Researcher: The target is a CENP-V/GFA domain-containing protein from Pleosporineae, possibly just one domain of it, and the binder is a nanobody.

Target: MTDPAPTKPPLPVFDPQNCQTYPASCHCGIVQYSVLLSPPLAESKVVSCNCSICTRNGYLLVYPERSQLQVKSGEEMLRGYSFGRKRNLHRFCGSCGSAVWFDPRMAEFGDAPPDLLGVNVRMLHGVKVEELDVVHVEDTNL

Starting nanobody: DVQLQASGGGSVQAGGSLRLSCVASQNIVNEYLMGWYRQVPGSQRERVALIFGTRINYAGSVEGRFTISRDNAKNSIYLQMNNLKPEDSAVYYCRANEGRDYWGQGTQVTVSS

In silico complex, binder last:
């Protein structure tokens, strides 16, 4: 009788006719970057995962390819954190602590393309969180 | 705030080549989504090529014949157009996008058979 737990939505197919870039930064502004999304964020499914790191960081995630993210400045301030099996590299600003994205290091671990990042959309400028189409995903390994 | 100036259009016979240039008023071509679009009267503007970082996309009708590139030092993007066909005749516009769109005024390309 109960609805099944939500599953992670399939990745959208990149459509060059329906794409947008978003400026992004950490809170202090040292790390500046741009994210190319297709579809644009307002049309995207955004993932909220209940695993411990996602909950603590407040991640609201989209999964662009690595080539869809470009760091403008401040890369030297980025720090990395990994735990558990030490695969995902969670990047944050060493000055203000903002959690910017995580890197599953797919190429290094031999995963099939596409080579994705988990990008925290909270750092994108002009985002109205209450307007996002959020899908809540349950991680059984909390 | 961003201004784009496209140039390099002209008339050429089928099979010929042209190179379009687009100069931005600010140092943005390495950071913004940049591209070329084209339009014939009575039709919607269509994508020709996009560039963002190392990522490049072409319309199927021009793939293998056109090459987009950029020169960060000159704050410019280019469209090298080879093996031109009469159906490539259009006004070509450059585009810059970060948060919003900026468009150049366009440059006419005419290909005669």
């Amino acid at each position: 009788m109960t609805d099944p737990a939500p599953t992670k939505p399939p990745l959208p197919v990149f459509d060059p006719q329906n794409c947008q870039t978003y400026p992004a930064s950490c809170h202090c502004g040292i790390v500046q970057y741009s994210v190319l999304l297709s579809p644009p964020l307002a049309e995207s499914k955004v993932v909220s995962c209940n695993c411990s790191i996602c909950t603590r960081n407040g991640y609201l995630l989209v999964y662009p390819e690595r080539s869809q993210l470009q760091v403008k400045s401040g890369e030297e301030m980025l720090r990395g954190y990994s735990f558990g099996r030490k695969r995902n590299l969670h990047r944050f600003c060493g000055s203000c602590g903002s959690a910017v994205w995580f890197d599953p290091r797919m190429a290094e671990f031999g995963d099939a393309p596409p080579d994705l990042l988990g990008v925290n959309v909270r750092m994108l400028h002009g985002v109205k969180v209450e307007e996002l189409d959020v899908v809540h995903v349950e991680d059984t390994n909390l | 705030d961003v201004q784009l100036q496209a140039s390099g259009g002209g008339s050429v016979q089928a099979g010929g080549s042209l190179r379009l240039s687009c100069v931005a008023s600010q140092n943005i071509v390495n950071e913004y989504l940049m591209g070329w679009y084209r339009q014939v009267p009575g039709s919607q503007r269509e994508r020709v090529a996009l560039i963002f970082g190392t990522r490049i996309n072409y319309a199927g009708s021009v793939e293998g014949r056109f090459t987009i590139s950029r020169d960060n030092a000159k704050n410019s993007i280019y469209l090298q157009m080879n093996n031109l066909k009469p159906e490539d005749s259009a006004v070509y516009y450059c585009r810059a996008n970060e948060g919003r769109d900026y468009w150049g005024q366009g440059t006419q390309v005419t290909v005669s058979s």

Where is the site?

Modeller: It covers the target's strand residues Q20 to P23, S34, L36, L69, Q70 and K72, helical S67 and Q68, and loop residues including F14, P16 and E65. Numbering is sequential along each chain, without an antibody scheme. All structures and binding effects here are predicted rather than measured.

Researcher: The first step is E98Q, in CDR3. The glutamate packs on the target's P23, hydrogen-bonds to S34 and forms a salt bridge with K72. Does the replacement make the modelled binder stickier?

Modeller: Yes, it is predicted to be stickier, and becomes the incumbent, the best design so far. Glutamine keeps the S34 bond and packs on T21, Y22 and P23. The binder's E31 takes over the K72 salt bridge, though its L33 slips from T21. A neutral amide may suit this strand better, while a neighbour supplies the charge.

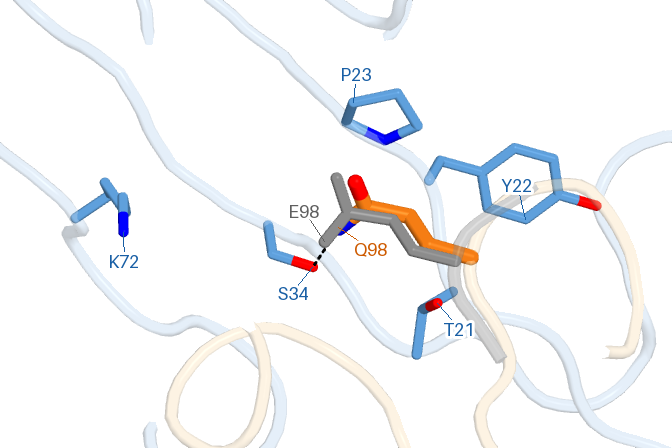
E98Q beside T21, Y22, P23, S34 and K72, with the old side chain gray, the new one orange and target residues blue. Each close-up shows one of several predicted models, with close polar atoms joined by dashes; the text goes by what most predictions agree on, which may be fewer bonds.

Researcher: Next door, N97 hydrogen-bonds to the target's T21 through both backbone and side chain. Does N97H leave predicted binding unchanged?

Modeller: No, it goes down. Histidine packs on Q20 and T21 but keeps only the backbone bond. The binder's Q98 also loses T21, and G99 its bond to Q20. The ring probably fits this polar network poorly.

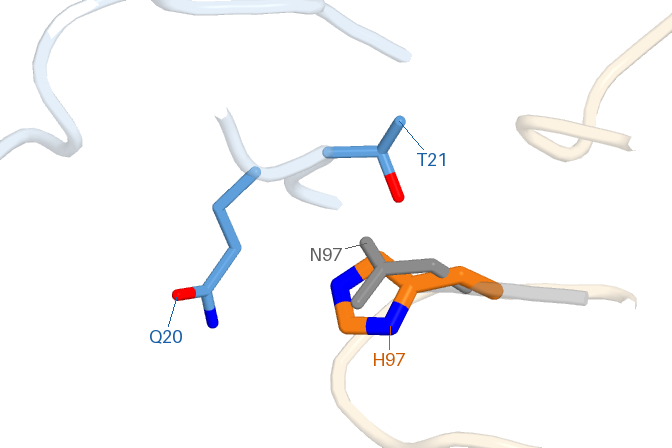
N97H with the target's Q20 and T21.

Researcher: The binder's G99 bonds through its backbone to the target's Q20 and T21. Would you expect G99L to loosen the hold?

Modeller: No, the predicted hold tightens greatly, and G99L is carried forward. The backbone bonds survive, and leucine adds packing on Y22 and P23. It likely buries greasy surface that glycine leaves exposed.

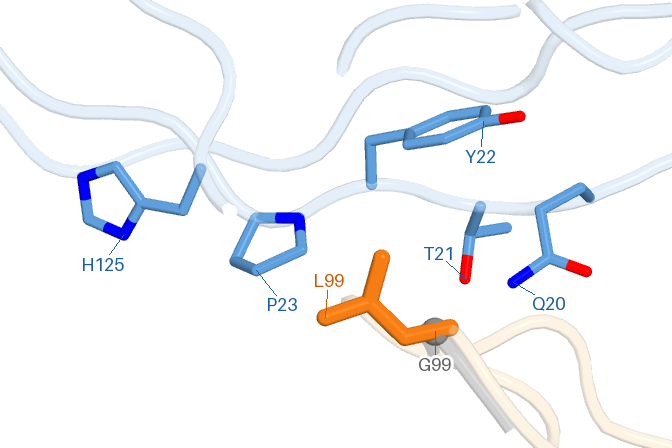
G99L with the target's Q20 to P23 and H125.

Researcher: Now E31D, N57D and N97E together. In CDR1, E31 has a backbone bond to the target's S34, plus packing and a salt bridge with K72. N57 rests on P16, and N97 bonds to T21. Is computed binding tightened or loosened?

Modeller: Tightened, by the look of it, and all three join the incumbent. The aspartates keep their predecessors' contacts. E97 bonds to T21's backbone and side chain and packs on Q20, while the binder's N30 gains a hydrogen bond to Q70. A richer polar network may help, but no single replacement can take the credit.

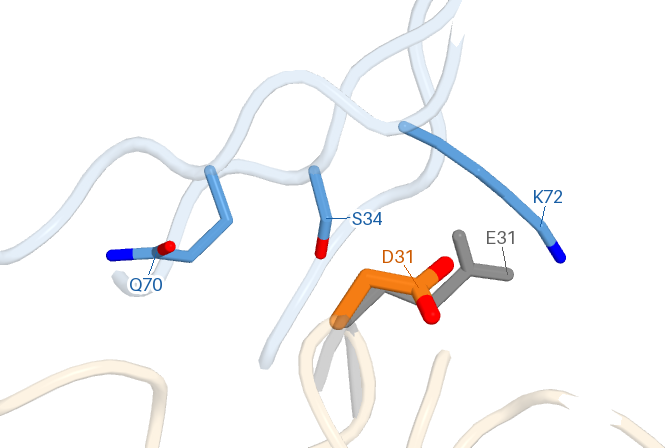
E31D with the target's S34, Q70 and K72.

Researcher: Then D31N, L33Y and E97L. D31 pairs with the target's K72, L33 grazes C19, T21 and L36, and E97 bonds to T21. Is this binder predicted to be stickier?

Modeller: No, far less sticky, with no reliable bound arrangement. The step removes a charge, adds bulk and strips out a hydrogen-bonding side chain, and any of these could be responsible.

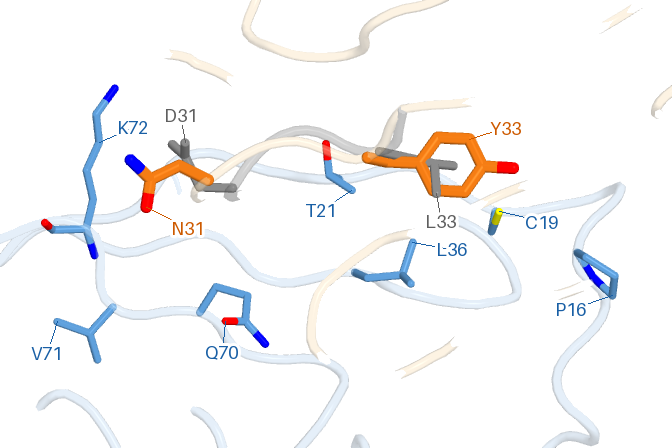
L33Y and D31N laid onto the earlier design's pose, near the target's C19, T21, L36 and K72.

Researcher: The incumbent's Q98 lies along the target's T21 to P23 and bonds to S34. Does Q98Y leave modelled binding unchanged?

Modeller: No, it drops sharply. Tyrosine touches only P23, and the binder's N30 loses its Q70 bond. The ring seems too bulky to lie where glutamine does and still reach S34.

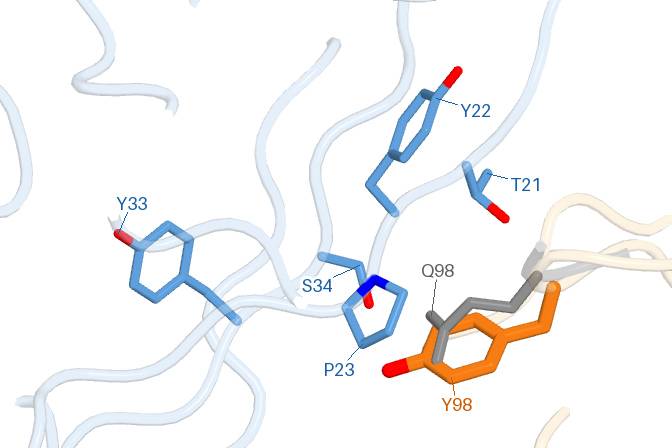
Q98Y with the target's T21 to P23, Y33 and S34.

Researcher: In CDR2, T54 only brushes the target's S67 and Q70. Would you expect T54P to loosen the hold?

Modeller: No, the predicted hold is about the same, so the incumbent stays. Proline settles against S67. This peripheral spot apparently accepts a rigid residue without rewarding it.

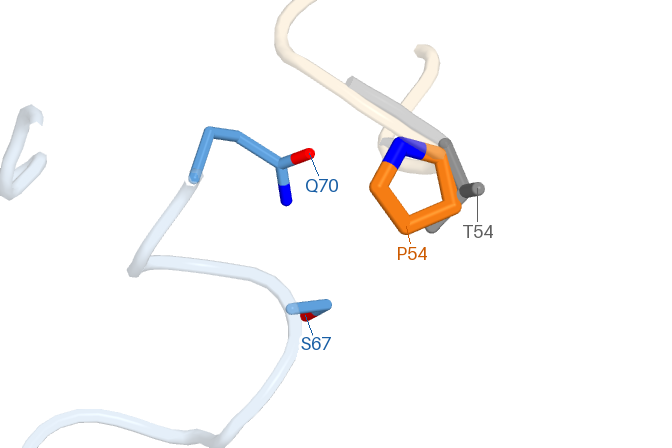
T54P with the target's S67 and Q70.

Researcher: Its neighbour G53 makes faint contact with the target's Q70. With G53L, is predicted binding tightened or loosened?

Modeller: Loosened, and by a lot. Leucine packs on S67 and Q70, but the binder's F52 loses S34 and L69, and N30 loses Q70. The added side chain may wedge the loop away, costing more than it contributes.

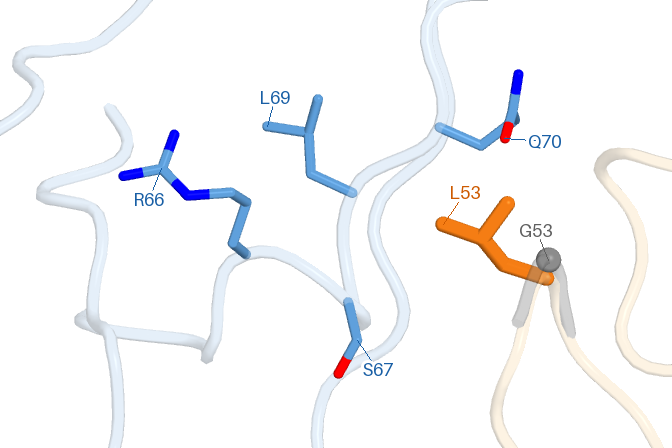
G53L with the target's R66, S67, L69 and Q70.

Researcher: Does G53R, at that same glycine beside the target's Q70, make the modelled binder stickier?

Modeller: No, it is predicted to be much less sticky, and no trustworthy pose emerges. With both a greasy and a charged side chain faring badly, I infer that this position needs glycine's small size or backbone freedom.

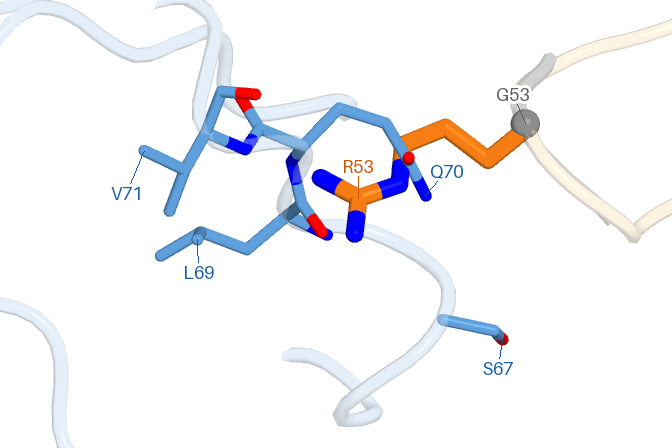
G53R laid onto the earlier design's pose, near the target's S67, L69, Q70 and V71.

Researcher: The binder's N30 hydrogen-bonds to the target's Q70. Does N30S leave computed binding unchanged?

Modeller: Yes, essentially unchanged, and the incumbent keeps N30. Serine merely skims Q70 and K72, and the binder's L50 loses contact with P16. The Q70 bond therefore looks dispensable, so its loss alone probably doesn't explain the earlier drops.

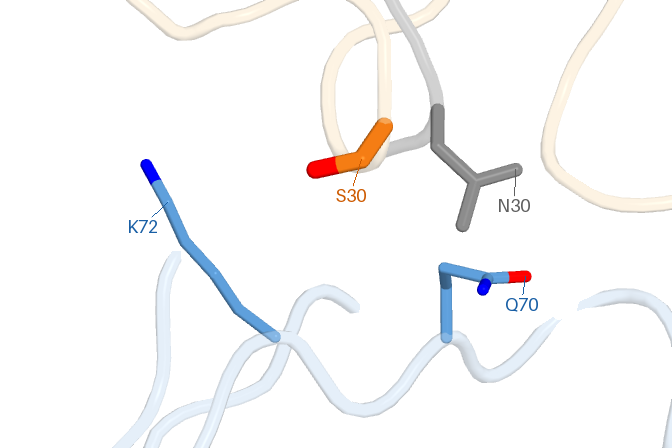
N30S with the target's Q70 and K72.

Researcher: In CDR2, F52 packs against the target's T21, S34, L36 and Q68 to Q70. Would you expect F52S to loosen the hold?

Modeller: Yes, the predicted hold loosens severely, leaving no dependable placement. The phenyl ring spans neighbouring strands and probably forms the interface's hydrophobic core, a space that small, polar serine cannot fill.

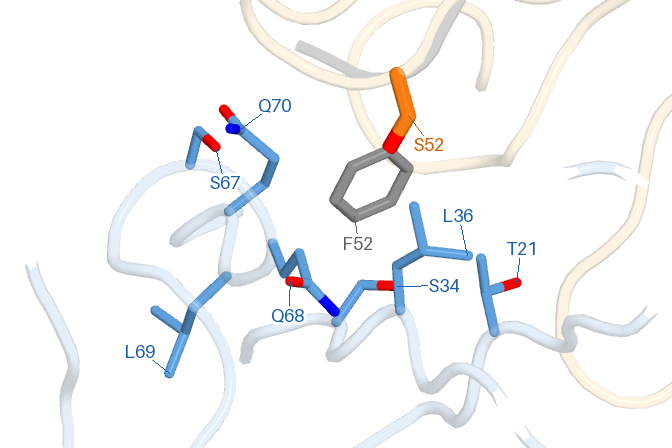
F52S laid onto the earlier design's pose, near the target's T21, S34, L36 and S67 to Q70.

Researcher: In CDR1, Y32 hardly reaches the target's T21. With Y32R, is modelled binding tightened or loosened?

Modeller: Substantially loosened, it appears. Arginine finds no lasting contact, and the binder's N30 lets go of Q70. The contacts explain little here, though tyrosine may support the binder's own loops.

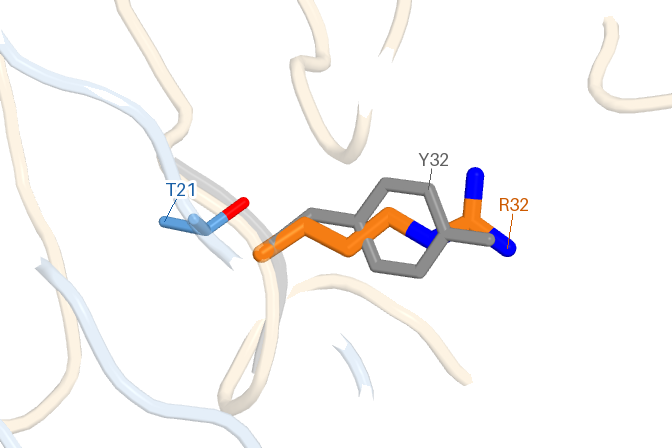
Y32R with the target's T21.

Researcher: The binder's L33 lightly touches the target's C19, T21 and L36. Does L33I, on its own, make it stickier in the predictions?

Modeller: No, far less sticky. Isoleucine packs on T21, while the binder's F52 loses L69. Branching closer to the backbone might disturb how F52 sits, although the visible change is small for such a drop.

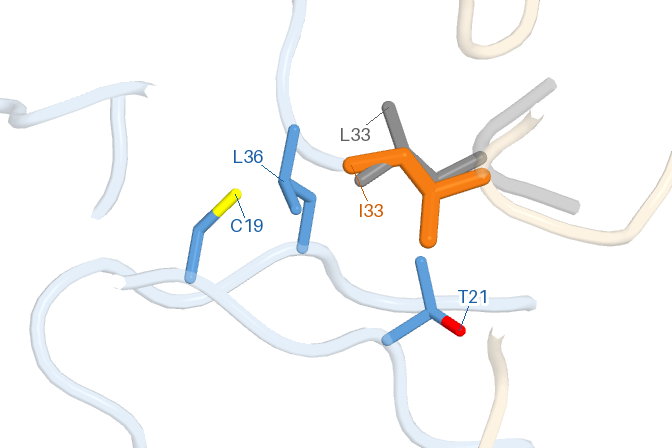
L33I with the target's C19, T21 and L36.

Researcher: Take L33A, R55L and R100K together. L33 has those same light contacts, and R100 grazes the target's Q20. R55 packs on F14, S67 and Q68, hydrogen-bonds to S67 and forms a salt bridge with E65. Is predicted binding unchanged?

Modeller: No, it falls steeply, and the binder has no convincing position. Leucine cannot make arginine's polar bonds, and alanine may leave a gap. Both are plausible causes, but this step cannot separate them or clear R100K.

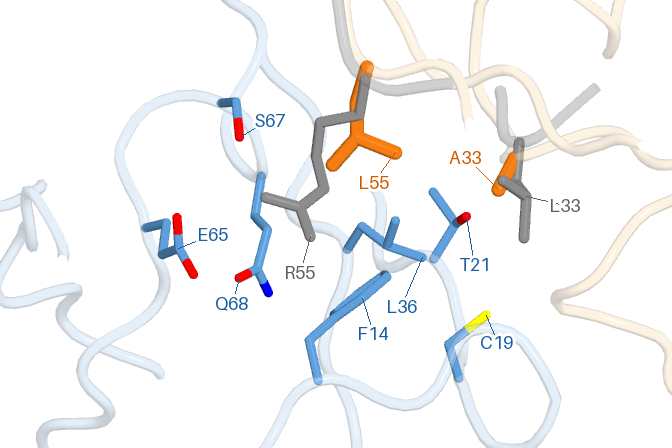
R55L and L33A with the target's F14, T21, L36, E65, S67 and Q68.

Researcher: The incumbent's L99 has backbone bonds to the target's Q20 and T21 and packs on Y22 and P23. Would you expect L99M to loosen the hold?

Modeller: No, the computed hold hardly moves, and leucine stays. Methionine makes the same contacts, suggesting that either flexible hydrophobic side chain can cover this patch.

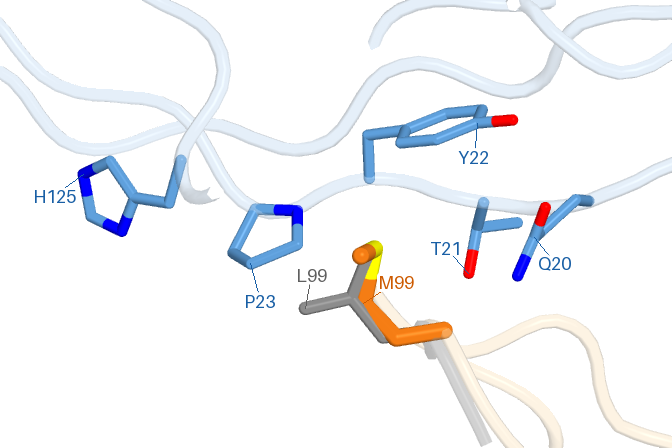
L99M with the target's Q20 to P23 and H125.

Researcher: Which design is best overall?

Modeller: The one carrying E31D, N57D, N97E, E98Q and G99L. It is predicted to bind far better than the start, with a confidently modelled interface.

Final nanobody: DVQLQASGGGSVQAGGSLRLSCVASQNIVNDYLMGWYRQVPGSQRERVALIFGTRIDYAGSVEGRFTISRDNAKNSIYLQMNNLKPEDSAVYYCRAEQLRDYWGQGTQVTVSS

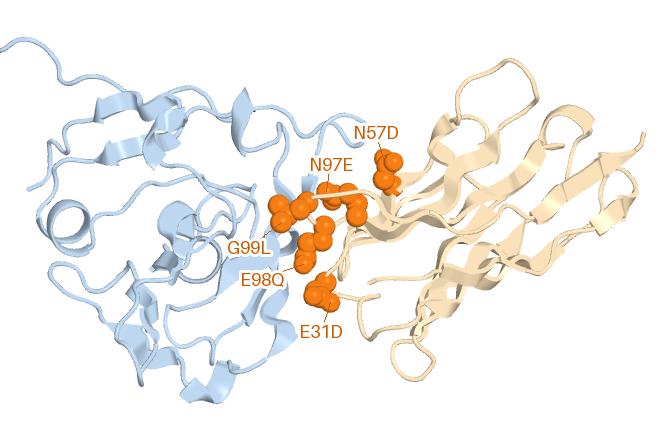
The whole final complex, with the target pale blue, the binder pale orange and side chains that differ from the start as orange spheres.

Researcher: So what does this target want from a binder?

Modeller: The predictions favor a CDR3 that hydrogen-bonds along the target's Q20 and T21, with glutamate at binder position 97, glutamine at 98 reaching S34, and leucine or methionine at 99 covering Y22 and P23. They also favor the aromatic F52 over the target's L36 and its neighbours. The best design pairs binder D31 with target K72 and binder R55 with target E65, though neither bridge is tested alone. Binder R47, L50 and D57 rest on the target's P16.

On the binder, the predictions argue against rings at 97 or 98, large side chains at 53 and shrinking F52. They favor keeping Y32 and L33, however light their contacts. Positions 30 and 54 look more forgiving, at least of serine and proline respectively.